How can a binder grip a row of β-strands where a leucine lies among small polar side chains, a histidine and a glutamate, beside a loop bearing tyrosines, prolines and another negative charge? It has to cover the nonpolar parts without leaving buried polar groups short of partners. That is the problem posed by this site on a PLAT domain-containing protein from Trifolieae.

Target sequence: MFQIDETRLTGGSCNYLITIKTSCSSPPHTTDEIGLLIGDANGFELYVQRLDGPDSETFKQCSTISFEILGPCVGKICQLYLFRNGTDGWRPETVTVHYNEYPPVTFNYDIFIPQGVSSGFNYCDNKN

The starting binder is a nanobody (VHH): EVQLVESGGGLVQAGGSLRLSCVASGITEPLDVMAWYRQPPGNERDWVATIYKKLKFYADSVKGRFTVSRDNAKNTLYLQMNSLEPEDTATYYCWDVTRDIWGQGTLVTVSS

Structure prediction before any mutation:
């Protein structure tokens, strides 16, 4: 009996654990659409248009919440961008990503996310 | 108020096994994202493993040898360490990632 499992290992999706701490300085609640983009140095990306449903309790001020996301596999994560669309507002403090065998990566935001633009970090070039 | 206490460290010969425990006390909400880190003598603290529900992540250096698990009824995090090597010698810490609380550490020494 010949069994080939390589397509399951190489062509599937990857699990990401994304932990987001919302600042105590954030508005008490938000129903805004909060999305993110995670990328590696080779241009591969995980894009999530909306992390939660339209429930206003996910990003309460002074709270930490985790998301289990299944998406395309990337390499070593070195960029993360957040997006916010809506009128309630939101101030994240940190975003931590657990992915594969890589040490967890923490992105320190602590800024109010402007509506309609990407806000984030690109550490893929160690010089800048 | 919330405290994490590690135990199970000790001296073991290479090839041996140890099981570490991390007991959380003073909590009113269930454990969420929990992790193990280790600090080898004279070195920085290195990530070992993370657990969230059924989802588990392992550093490449321990994958296949270490298993993280938890017992939510006992508010306890475990690290089963098999096929131990001298380079696994370190103080092992548990970290409640969600609450940002660290335990005091438990020393593991692996002799050749």

Every verdict on binding here comes from a predicted interface, so structures and outcomes alike are computed, not measured. Numbering runs sequentially along each chain and follows no antibody scheme. All substitutions are in the binder, and each mutant is compared with the reference, the best design so far.

What do Val33Gly and Leu55Asn do together? Val33, in CDR1, rests on target Leu17, while Leu55, in CDR2, lies against target Asn15 and Glu68.

Prediction: The modelled interface deteriorates sharply, and the starting design remains the reference. The mutant cannot be placed reliably on the target. Losing two hydrophobic side chains probably removes needed packing, though their effects cannot be separated.

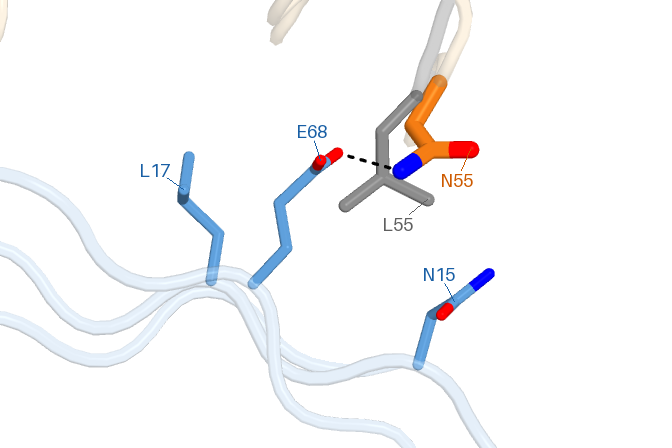
Leu55Asn near target Asn15, Leu17 and Glu68, with the old side chain in gray, the new one in orange and target residues in blue. The close-ups each come from a single predicted structure, whose polar contacts are dashed; the text goes by what most predictions agree on, which may be fewer bonds.

How does a mutant with Tyr52Trp, Phe57Leu and Tyr58Leu in CDR2 and Thr98Ser in CDR3 fare? Tyr52 touches target Leu17 and Ser66, and Phe57 spans target Leu17, His98, Tyr99 and Asn100. Tyr58 grazes target Asn100 and Glu101, and binder Thr98 meets target Thr64.

Prediction: It is far inferior by the score. Trp52 extends its reach to target Phe67 and Glu68, and binder Leu55 trades target Glu68 for Leu17, but Leu57 keeps only target His98. The reduced coverage at position 57 is one plausible cause.

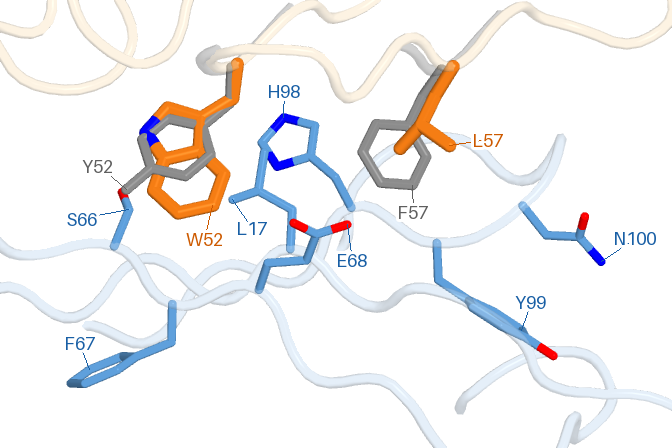
Phe57Leu and Tyr52Trp with target Leu17, Ser66, Phe67, Glu68, His98, Tyr99 and Asn100.

What follows from Ala59Gly with Thr98Tyr? Ala59, in CDR2, just brushes target Glu101, and Thr98 sits against target Thr64.

Prediction: The pair is expected to hurt. Both positions keep their partners, and binder Tyr52 adds contact with target Glu68. The large ring at 98 finds nothing new to touch, and glycine may loosen the backbone, so either could be responsible.

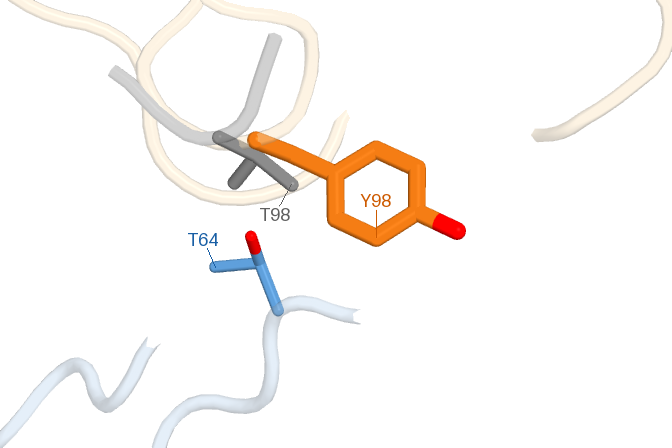
Thr98Tyr beside target Thr64.

What happens with Tyr58Gly and Thr98Leu? Tyr58 lies at the fringe of target Asn100 and Glu101, while Thr98 contacts target Thr64.

Prediction: This mutant is computed to be unfavorable. Leu98 reaches target Thr19 as well as Thr64, and Gly58 stays at the fringe. Extra contact is not enough, perhaps because leucine fits awkwardly or glycine makes CDR2 too flexible.

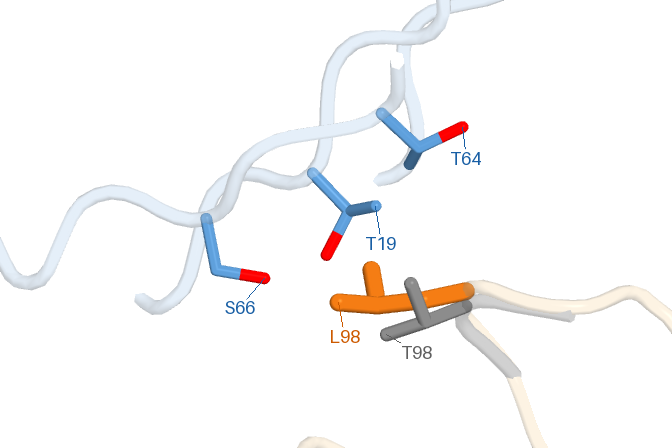
Thr98Leu with target Thr19, Thr64 and Ser66.

What does Phe57Met do alone? The phenylalanine ring bridges target Leu17 and the stretch from His98 to Asn100.

Prediction: The mutant is expected to be a weaker binder. Met57 holds target His98 and Tyr99 and gains Asn15, but lets go of Leu17 and Asn100. Binder Val97 also picks up target His98. A flexible chain seems a poor replacement for a flat, rigid ring here, even though both are hydrophobic.

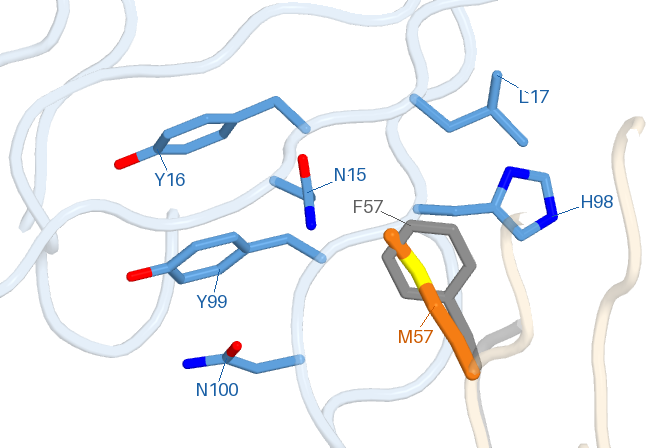
Phe57Met among target Asn15, Tyr16, Leu17, His98, Tyr99 and Asn100.

How does the design respond to Val33Gly with Thr50Ile? Val33 touches target Leu17, and Thr50, in CDR2, lies against target His98 and hydrogen-bonds to it.

Prediction: The combination is computed to be strongly unfavorable, and no dependable bound arrangement emerges. Isoleucine lacks threonine's hydroxyl, and glycine has no side chain to pack. Both mutants containing Val33Gly behave this way, which casts suspicion on it without isolating it.

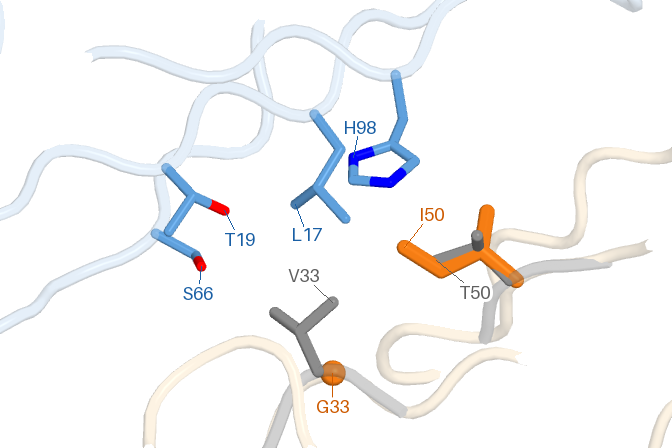
Thr50Ile and Val33Gly with target Leu17, Thr19, Ser66 and His98.

What is the effect of Tyr52His? The tyrosine covers target Leu17 and Ser66.

Prediction: The modelled interface deteriorates. His52 keeps target Leu17, loses Ser66 and forms a hydrogen bond to Glu68. That bond apparently does not repay the altered packing and the cost of taking polar groups out of water. Binder Phe57 also gains contact with target Asn15.

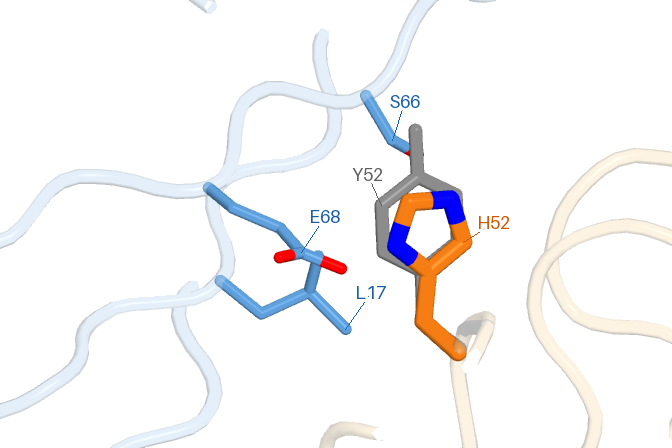
Tyr52His with target Leu17, Ser66 and Glu68.

What comes of Lys53Arg in CDR2 together with Val97Ile in CDR3? Neither original residue touches the target consistently.

Prediction: The pair is expected to help, and this mutant becomes the reference. Arg53 still has no lasting partner, Ile97 lightly touches target Thr19 and His98, and binder framework residue Trp47 now also meets target His98. Snugger packing around that histidine may explain the gain, though a contribution from arginine cannot be excluded.

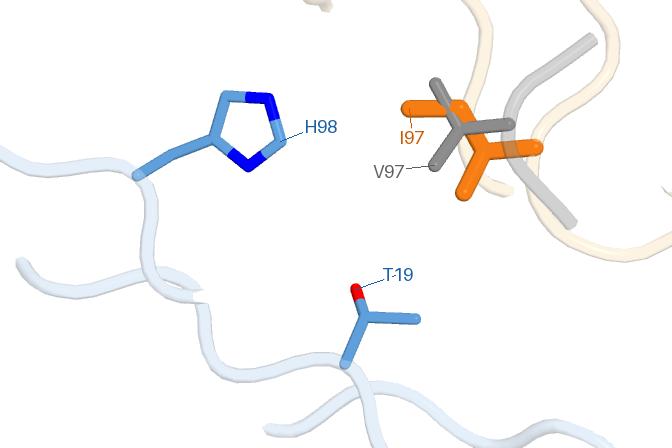
Val97Ile with target Thr19 and His98.

What does reversing a charge with Lys54Glu do? This CDR2 lysine has no persistent contact with the target.

Prediction: The substitution is computed to be favorable and joins Arg53 and Ile97 in the reference. Glu54 makes no persistent contact either, so the contacts do not explain the result.

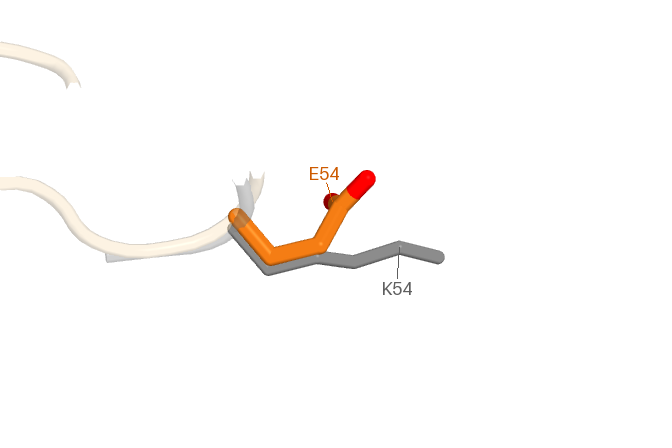
Lys54Glu, with no target residue near enough to draw.

How does Thr28Ser compare? Thr28, in CDR1, has no regular partner on the target.

Prediction: The modelled interface is essentially unchanged, and the reference keeps threonine. Ser28 is equally uninvolved, so the missing methyl group probably matters little.

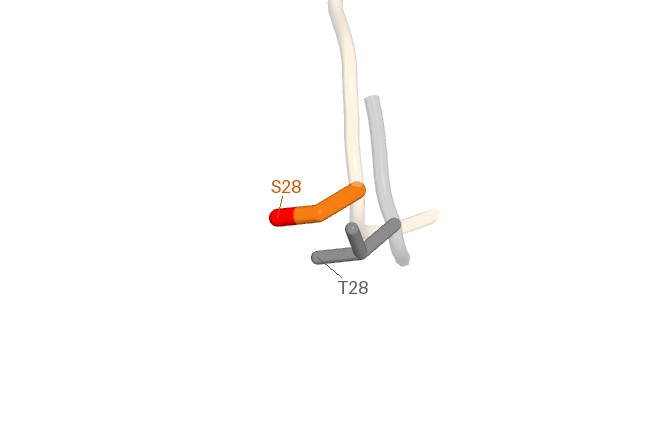
Thr28Ser, with no target residue within drawing range.

What happens when Val33Leu lengthens a CDR1 side chain? In the current reference, Val33 only skims target Leu17, Thr19 and Ser66.

Prediction: The mutant is inferior by the score. Leu33 settles on target Thr19 and leaves the other two, while binder Tyr52 adds contact with target Glu68. The longer side chain may compete for room with that tyrosine.

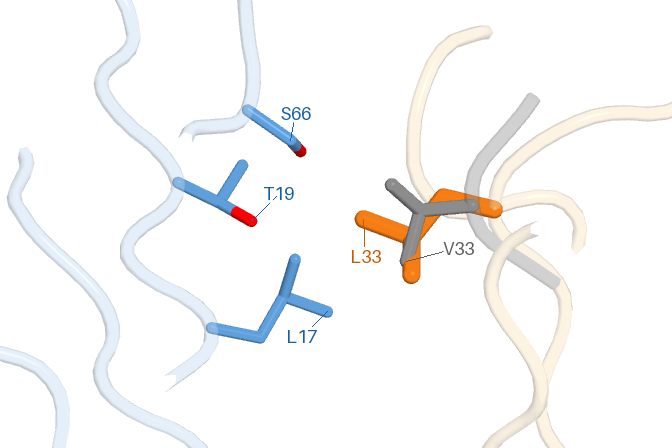
Val33Leu with target Leu17, Thr19 and Ser66.

What does Thr98Val change? It replaces a hydroxyl with a methyl group on the residue facing target Thr64.

Prediction: The substitution is computed to be about neutral, and the reference stands. Val98 touches target Thr64 too. The two side chains share a β-branched shape, which suggests that the hydroxyl is dispensable.

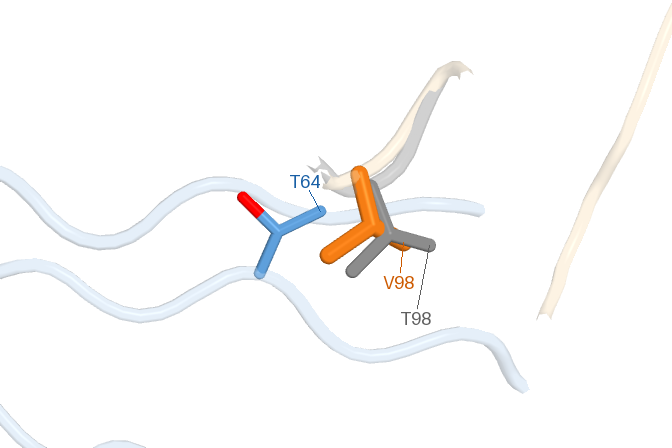
Thr98Val beside target Thr64.

How do Thr28Asp, Asp32Glu, Phe57Leu and Ile97Val act together? In CDR1, Thr28 has no stable contact and Asp32 grazes target Ser66. Phe57 now covers target Leu17, His98 and Tyr99, and Ile97 brushes target Thr19 and His98.

Prediction: This mutant is expected to be a much weaker binder. Neither new acidic residue engages the target. Leu57 touches target His98 and Asn100 but loses Leu17 and Tyr99, and Val97 rests on target His98. Binder Trp47 and Lys63 lose their packing against target His98 and Glu101, respectively. Any of these losses could contribute.

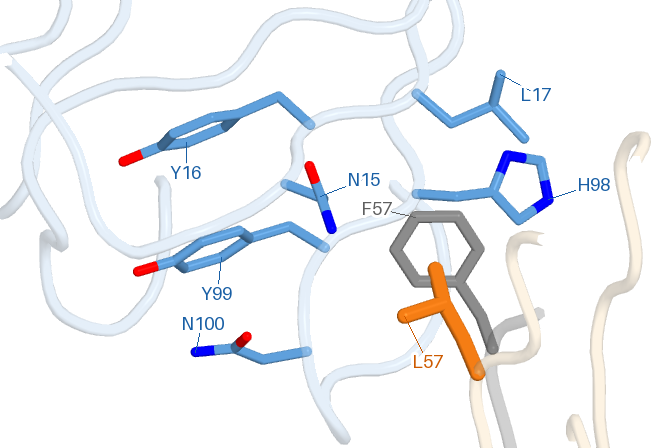
Phe57Leu with target Asn15, Tyr16, Leu17, His98, Tyr99 and Asn100.

What results from Val33Ile with Tyr52Phe? Val33 lightly contacts target Leu17, Thr19 and Ser66, and Tyr52 lies over target Leu17 and Ser66.

Prediction: The modelled interface deteriorates greatly. Ile33 presses on target Leu17, Phe52 adds target Glu68 to the tyrosine's contacts, and binder Thr98 parts from target Thr64. More bulk at 33 alongside a ring at 52 may shift the binder, although the lost hydroxyl could also matter.

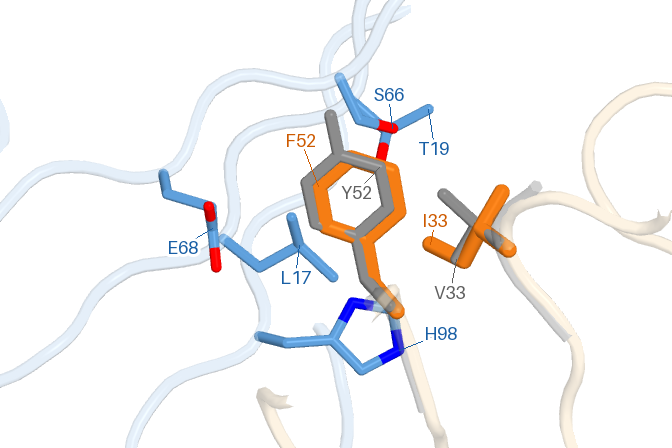
Tyr52Phe and Val33Ile with target Leu17, Thr19, Ser66, Glu68 and His98.

How does Thr98Asn fare? The threonine's partner is again target Thr64.

Prediction: The substitution is expected to hurt. Asn98 still touches target Thr64, so contact alone does not explain it. Since valine is tolerated, this position probably prefers a compact, β-branched side chain to a more polar amide.

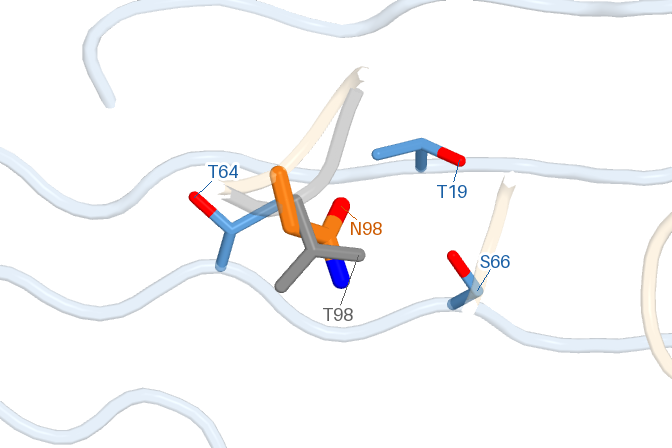
Thr98Asn with target Thr19, Thr64 and Ser66.

What do Phe57Leu and Ile97Val do as a pair? Phe57 rests on target Leu17, His98 and Tyr99, and Ile97 just reaches target Thr19 and His98.

Prediction: The mutant is far inferior by the score. Leu57 and Val97 each touch only target His98, and binder Trp47 loses its contact with that residue. The CDR1 substitutions that accompanied this pair earlier are therefore not needed for a large loss. Taken with Phe57Met, this points to the missing ring, though reverting position 97 may add to the cost.

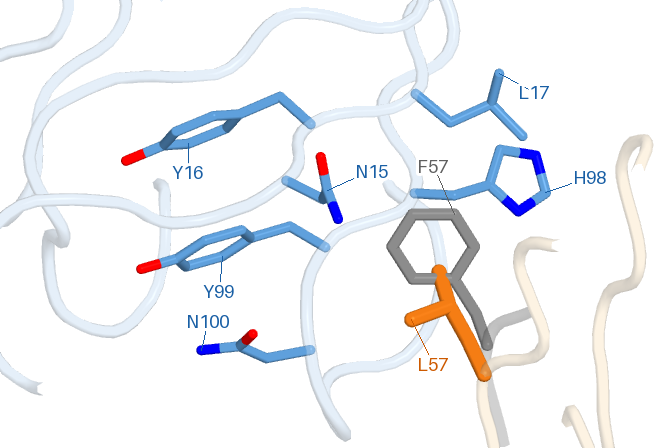
Phe57Leu amid target Asn15, Tyr16, Leu17, His98, Tyr99 and Asn100.

What happens when Thr28Ser, Val33Leu, Tyr52Ser and Thr98Val are combined? Thr28 lacks a regular contact, and Val33 skims target Leu17, Thr19 and Ser66. Tyr52 covers target Leu17 and Ser66, and Thr98 meets target Thr64.

Prediction: The modelled interface improves, and all four substitutions enter the reference. Ser28 remains uninvolved, Leu33 sits on target Thr19, and Val98 keeps target Thr64. Ser52 touches target Leu17 and hydrogen-bonds to target Glu68. That glutamate also gains hydrogen bonds from the backbone of binder Arg53 and Glu54, and packs against the latter.

A small serine plausibly lets the CDR2 turn close around the carboxylate, supplying backbone bonds that His52 does not bring. It may also make room for Leu33, which is unfavorable with tyrosine at 52. Tyr52Ser is never tested alone, however, so the credit belongs to the combination.

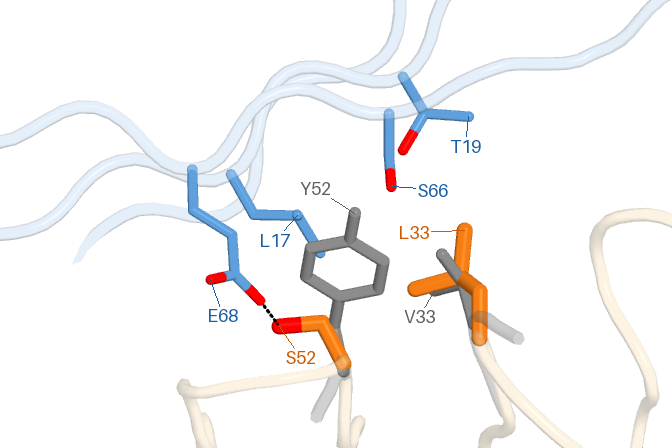
Tyr52Ser and Val33Leu with target Leu17, Thr19, Ser66 and Glu68.

This mutant is the best design overall. It carries Thr28Ser, Val33Leu, Tyr52Ser, Lys53Arg, Lys54Glu, Val97Ile and Thr98Val. It is far superior to the starting design by the score, and its interface is predicted with confidence.

Final sequence: EVQLVESGGGLVQAGGSLRLSCVASGISEPLDLMAWYRQPPGNERDWVATISRELKFYADSVKGRFTVSRDNAKNTLYLQMNSLEPEDTATYYCWDIVRDIWGQGTLVTVSS

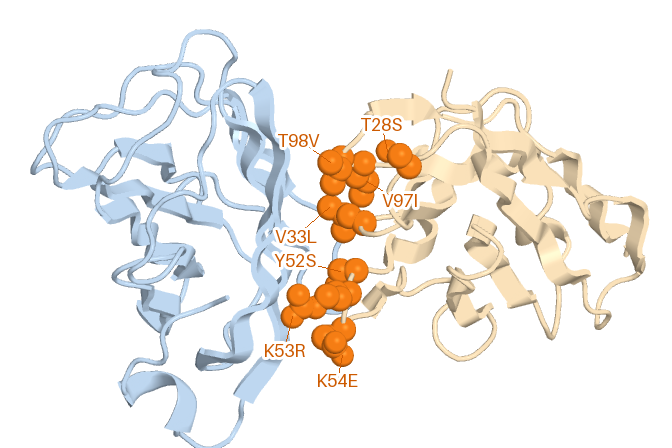
The whole final complex, with the target in pale blue, the binder in pale orange and the side chains that differ from the start as orange spheres.

Against this target, the predictions favor an aromatic ring at binder position 57, where phenylalanine in the final design spans target Asn15, Tyr16, Leu17, His98 and Tyr99. Target His98 is also met by a hydrogen bond from binder Thr50 and by binder Trp47, which extends over target Tyr102, Pro103 and Pro104. Binder Asp60 and Lys63 meet target Glu101, the lysine through a salt bridge, though these two positions and Trp47 are never varied.

At target Glu68, the favored arrangement is a small hydrogen-bonding residue at binder position 52, backbone bonds from 53 and 54, and Leu55 alongside. Binder position 33 appears to need a hydrophobic side chain sized to suit position 52: valine with tyrosine, or leucine with serine. Threonine or valine suits position 98, against target Thr64. Glu54 and the Arg53 and Ile97 pair are also favored, for less certain reasons.

The predictions argue against replacing the ring at 57 with methionine or leucine, and against histidine at 52 or asparagine at 98. On the weaker evidence of combined substitutions, they also discourage glycine at 33, loss of the hydroxyl at 50 and bulky side chains at 98.